Designing a nanobody against arsenate reductase

The target was arsenate reductase from Echinimonadaceae, possibly a single domain of it: MSTHHATVYGISNCDTVRKARKWLEKNAIDFNFQDVREQPLAQSQLAEWASQVGWEVLFNKRSTSYRGLSDEQKQNLDEASAVALILEQPTLMKRPVLITGDTIIVGFNDKLYSPLLP

The starting nanobody, numbered sequentially along its chain, was: QVQLQESGGGLVQAGGSLRLSCAASGRTISSYYMGWFRQAPGKEREFVATISWNGRDIYYTDSVKGRFTISRDNAKNTVYLQMNSLKPDDTAVYYCAASNYVADDLRKISVFRYWGQGTQVTVSS

Every structure and binding effect described here was computed rather than measured, and however plausible, remains a prediction.

Variant 1. The first swap was N54->D, in the binder's CDR2. The starting design had no reliable placement on the target, so N54 had no known partners. The variant ranked worse. Its placement was also uncertain, which left the effect of the added charge unexplained.

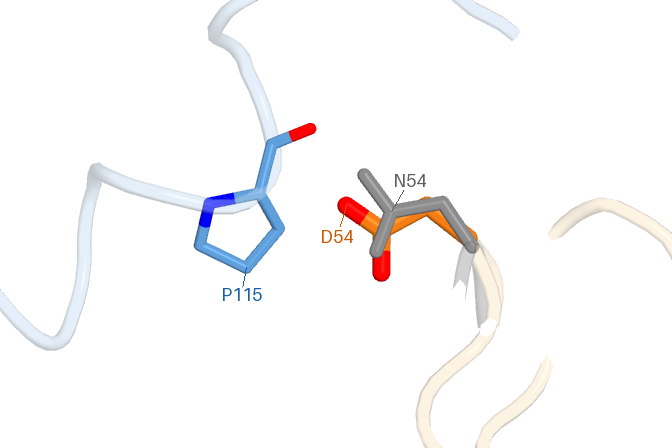
N54->D near target P115, with the old side chain in gray, the new one in orange and the target in blue. Throughout, dashed lines are the polar contacts of just the one model drawn; a bond that most other predictions lack is treated as absent in the text.

Variant 2. In CDR3, Y101->D exchanged a large aromatic residue, with no established contacts, for a small acid. This was predicted to be deleterious. No dependable binding mode emerged to show why.

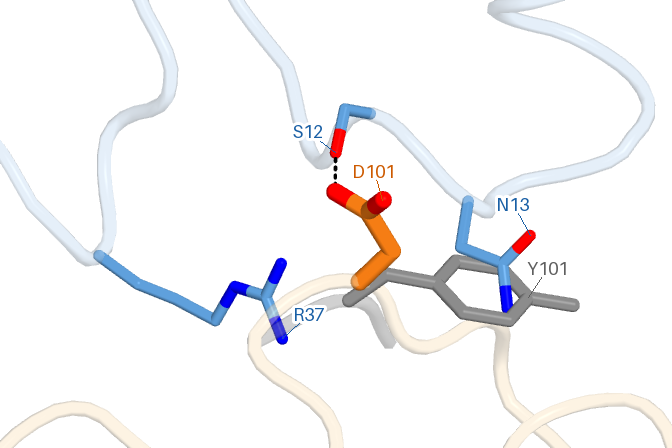
Y101->D with target S12, N13 and R37, the old binder laid onto the new pose.

Variant 3. D104->Y made the opposite exchange further along CDR3, where the acid's partners were likewise unknown. The swap was expected to hurt, and the tyrosine could not be assigned any contacts either.

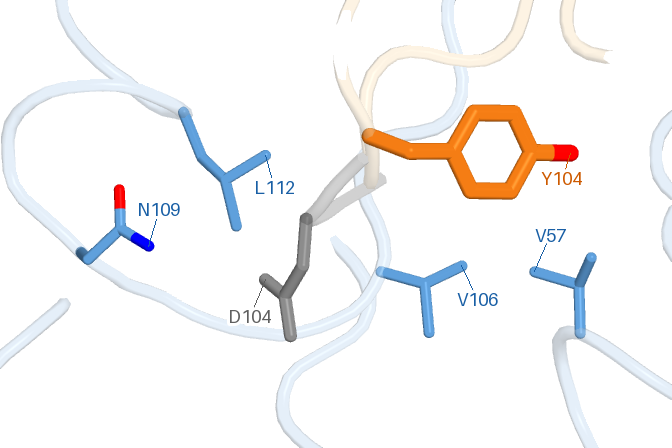
D104->Y with target V57, V106, N109 and L112.

Variant 4. Y101->I replaced the unplaced CDR3 tyrosine with a branched hydrocarbon. It was predicted to be neutral and was not kept. The isoleucine did, however, rest against V53 in a target helix, a hint that this position could face a hydrophobic surface.

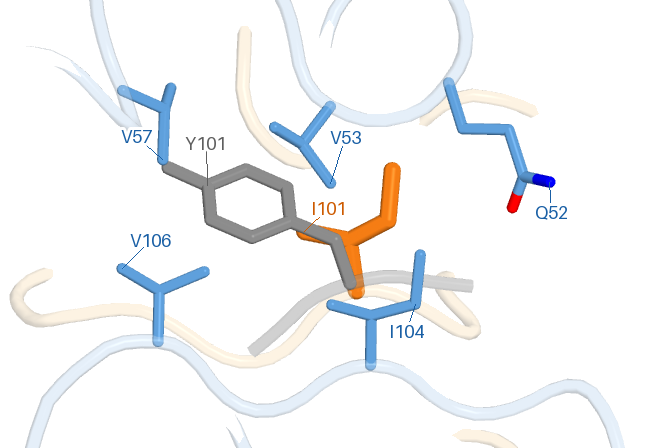
Y101->I with target Q52, V53, V57, I104 and V106.

Variant 5. S52->D put a negative charge in CDR2, in place of a serine with no defined partner. The variant was predicted to bind more weakly. Its orientation on the target remained unresolved.

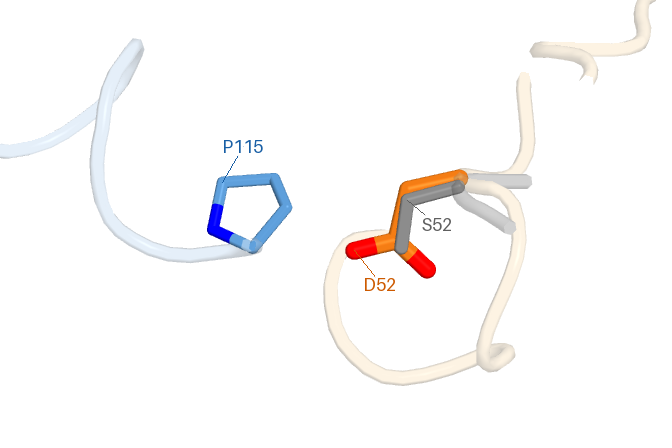
S52->D near target P115.

Variant 6. Next, S52->D was paired with Y59->F, which removed a hydroxyl from another CDR2 residue without known contacts. The pair ranked worse than the working design, again with no trustworthy placement. Since S52->D had ranked worse alone, little could be learned about the phenylalanine.

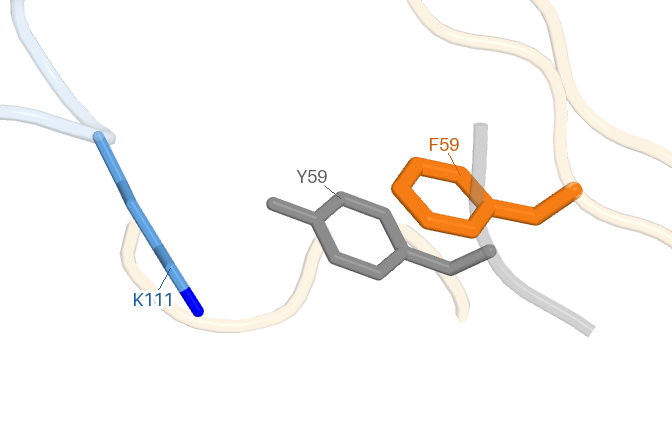
Y59->F near target K111.

Variant 7. In CDR1, S31->N turned a small hydroxyl side chain, its partners undetermined, into a longer amide. The ranking was essentially unchanged and the binding mode still unclear, so the serine stayed.

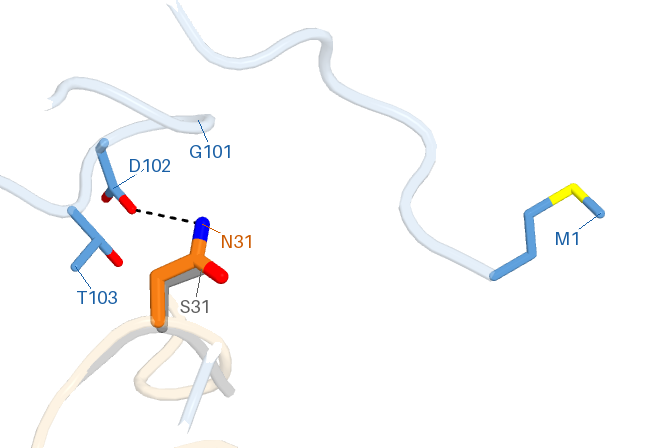
S31->N with target M1, G101, D102 and T103.

Variant 8. V102->I added one carbon to a CDR3 valine that had no assigned contacts. The swap was expected to hurt. Extra bulk may have been the problem, but the model was too uncertain to tell.

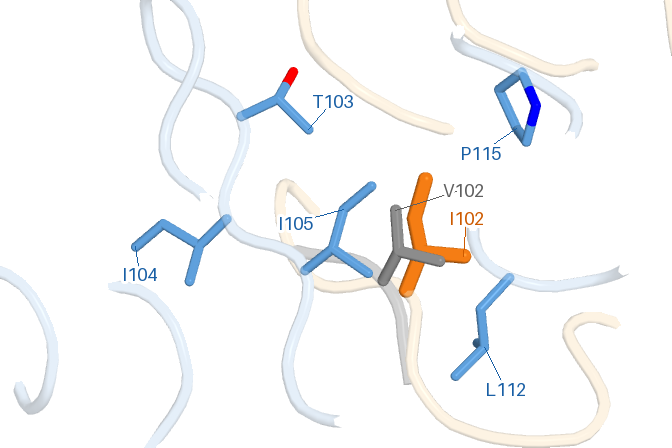
V102->I with target T103, I104, I105, L112 and P115.

Variant 9. Y101->R offered a long, positively charged side chain in place of the tyrosine, whose partners were still unknown. It was predicted to be deleterious, and gave no reliable contacts. Both charges had now fared poorly here while isoleucine was tolerated, suggesting a preference for nonpolar side chains.

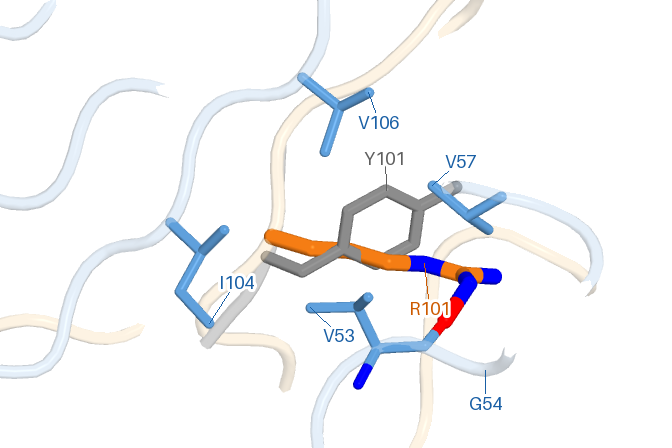
Y101->R with target V53, G54, V57, I104 and V106.

Variant 10. R27->G removed a basic side chain from CDR1, while N100->I made a polar CDR3 position hydrophobic. Neither original residue had established contacts. The variant was predicted to bind more weakly. It did not dock convincingly, and the two effects could not be separated.

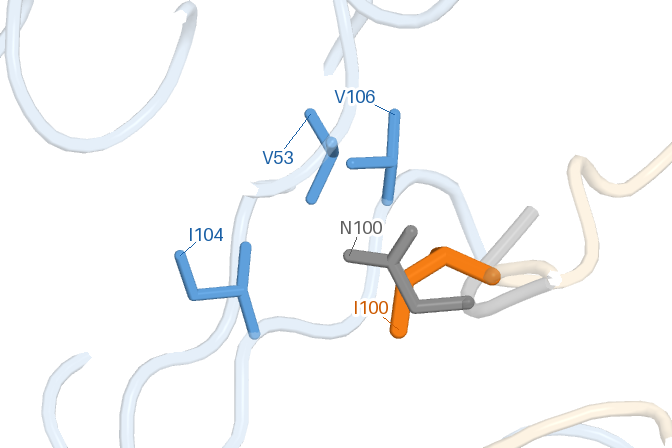
N100->I with target V53, I104 and V106, the old binder laid onto the new pose.

Variant 11. W53->M replaced a bulky CDR2 tryptophan, also without defined contacts, with a slimmer, flexible side chain. This variant ranked far better and became the working design. The binder now had a credible position on the target, with M53 lying against T103 in a target strand. Methionine probably fitted where the rigid double ring could not, letting the neighboring loops settle, since one new contact seemed too little to explain so large a gain.

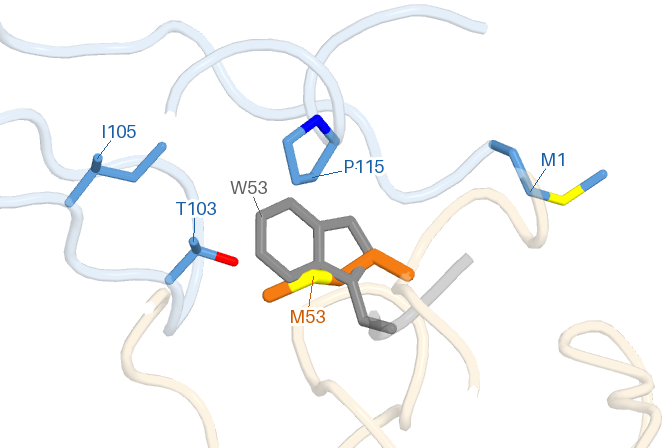
W53->M with target M1, T103, I105 and P115.

Variant 12. S31->T added a methyl group in CDR1. In the working design, the serine lay against target D102 and hydrogen-bonded to its backbone, while its own backbone bonded to target T103. The variant was predicted to bind far more weakly. Threonine retained only the bond to T103. Its branch close to the main chain probably kept the hydroxyl from fitting against the target loop.

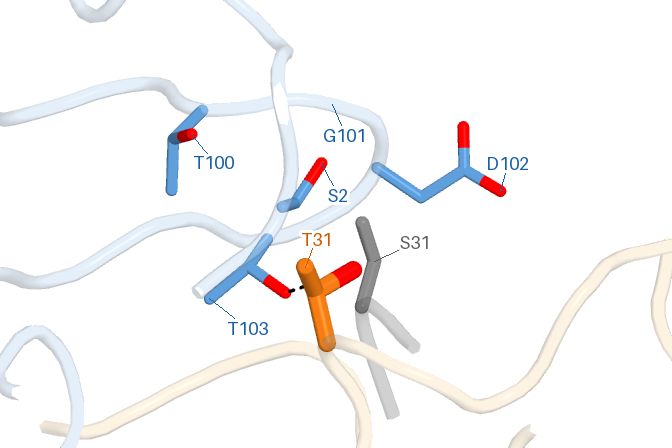
S31->T with target S2, T100, G101, D102 and T103.

Variant 13. S31->D came together with D104->E in CDR3. The serine had touched target D102 and T103, and the backbone of binder D104 had hydrogen-bonded to target K111. The pair was predicted to be beneficial, and both swaps entered the working design. D31 preserved the serine's contacts, added a hydrogen bond to target S2 and pressed against target G101, although its charge sat close to that of D102. E104 gave up the bond to K111 and leaned on target L112. The extra contacts may have outweighed the repulsion, but neither swap was tested alone, so neither could take the credit.

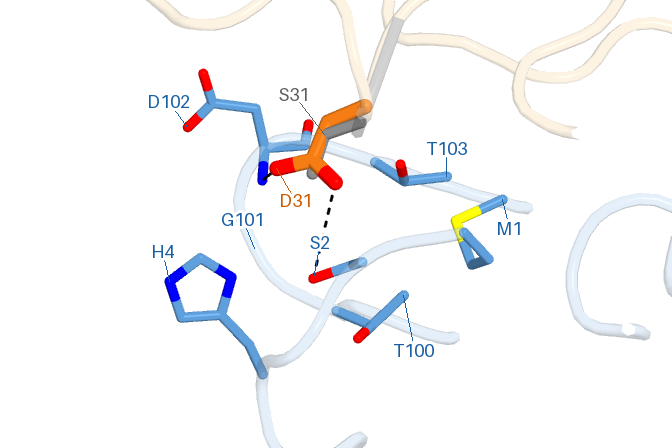
S31->D with target M1, S2, H4, T100, G101, D102 and T103.

Variant 14. N54->D in CDR2 was combined with Y101->V in CDR3. N54 had hydrogen-bonded to the backbone of target S114, P115 and L117 and rested on P115, while Y101 had covered target V53, V57 and V106. The combination ranked far worse. D54 merely grazed P115, and V101 reached only V53. Binder V102 gained a backbone bond with target V106, but D31 lost touch with target G101, and D57 lost its bond to target S114. A polar anchor and a hydrophobic one appeared to have been weakened at once.

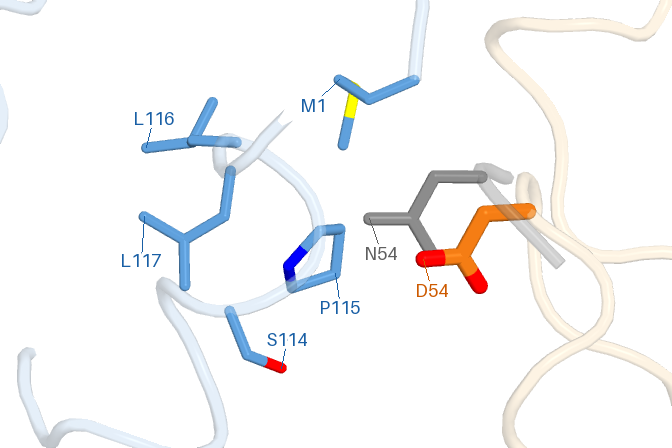
N54->D with target M1, S114, P115, L116 and L117.

Variant 15. N54->D was then made alone in the working design, changing the amide that held the backbone of target S114, P115 and L117. It was expected to hurt. D54 made no lasting contact. Binder D57 lost its bond to target S114 and R113 its bond to the backbone of target Q52, though E104 gained one to target N109. Asparagine can donate hydrogen bonds to backbone carbonyls and a charged aspartate cannot, which was the likely cause. The loss was smaller than in variant 14, implying that Y101->V had added to the damage there.

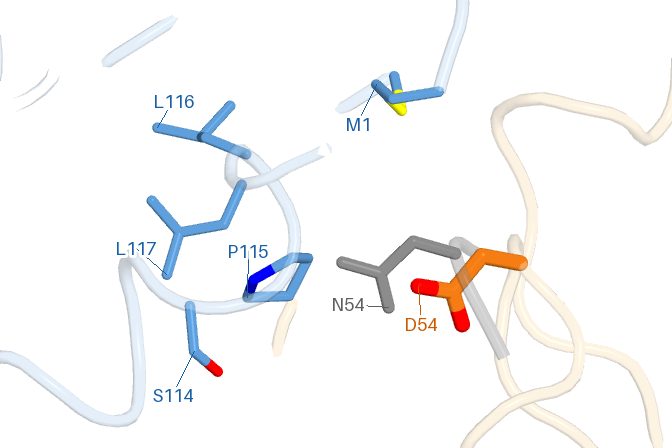
N54->D with target M1, S114, P115, L116 and L117.

Variant 16. N54->E placed a longer acid at the same site, where asparagine had bonded to the backbone near the target's C-terminus. This variant was predicted to bind more weakly. E54 touched only target M1. Binder R56 moved its backbone partner from target P118 to L117, and the bonds from D57 and R113 were lost again. Greater reach apparently could not replace a hydrogen-bond donor.

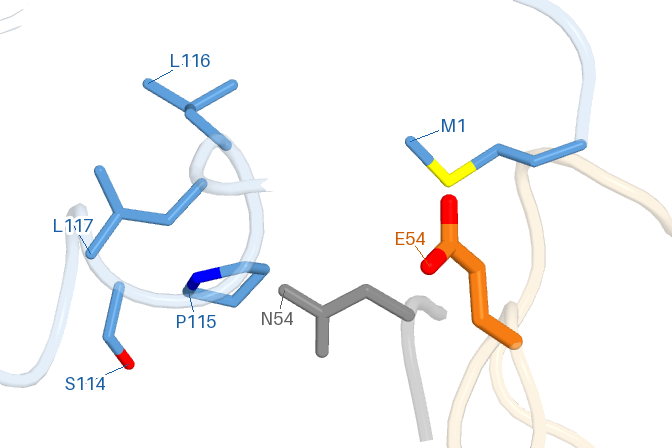
N54->E with target M1, S114, P115, L116 and L117.

Variant 17. A103->V enlarged a CDR3 alanine that only brushed target L112. The swap was predicted to be neutral and was not carried forward. Valine made equally light contact, and although neighboring E104 gained a hydrogen bond to target N109 and packing against K111, these brought no clear benefit. The position probably lay at the margin of the interface.

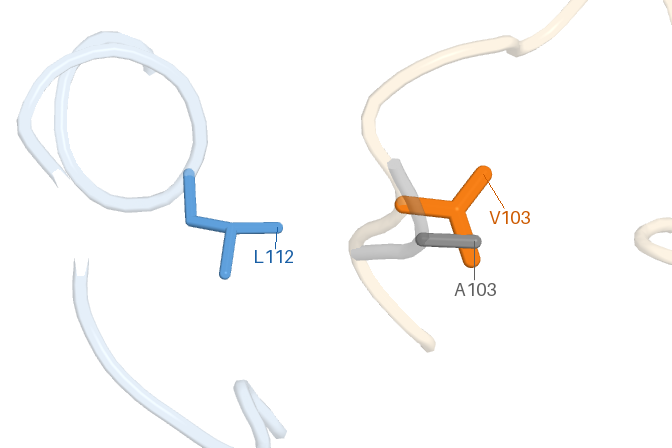
A103->V beside target L112.

The best design overall was variant 13, which carried W53->M, S31->D and D104->E. It ranked far better than the start and had a confidently modelled interface. Its sequence was: QVQLQESGGGLVQAGGSLRLSCAASGRTISDYYMGWFRQAPGKEREFVATISMNGRDIYYTDSVKGRFTISRDNAKNTVYLQMNSLKPDDTAVYYCAASNYVAEDLRKISVFRYWGQGTQVTVSS

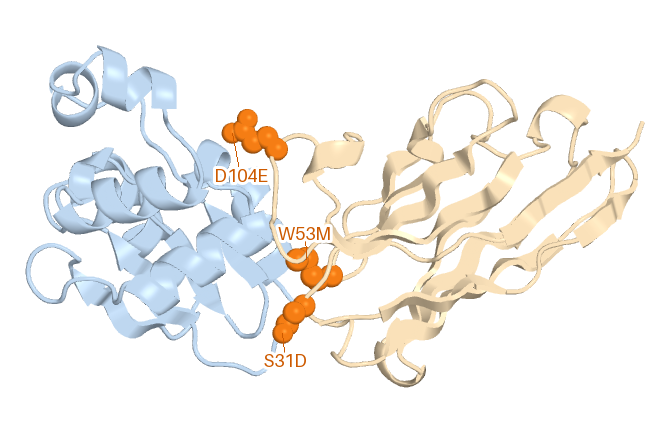
The whole final complex, with the target in pale blue, the binder in pale orange and the side chains that differ from the start as orange spheres.

What, then, did the predictions favor against this target? In CDR2, they favored a flexible hydrophobic residue at binder position 53, methionine rather than tryptophan, against target T103. They also favored asparagine at 54, apparently as a donor to the backbone of the target's C-terminal stretch, where binder Y33, R56 and D57 also made contact. In CDR1, position 31 suited an unbranched polar residue able to bond to the backbone of target D102, with aspartate in the best design. Binder R27 formed a salt bridge with that same target acid, and Y32 hydrogen-bonded to it.

In CDR3, the models favored a large, mostly nonpolar side chain at 101, with tyrosine spanning target V53, V57 and V106. Binder N100 and V102 paired backbone to backbone with target I104, and the valine fitted against target I105 and L112. Binder E104 also lay on L112, while N100 and R113 held target Q52. The swaps to avoid, by these predictions, were acids at binder 54, threonine at 31 and probably valine at 101. Judged only on the poorly placed starting design, so were either charge at 101, aspartate at 52, isoleucine at 102 and tyrosine at 104.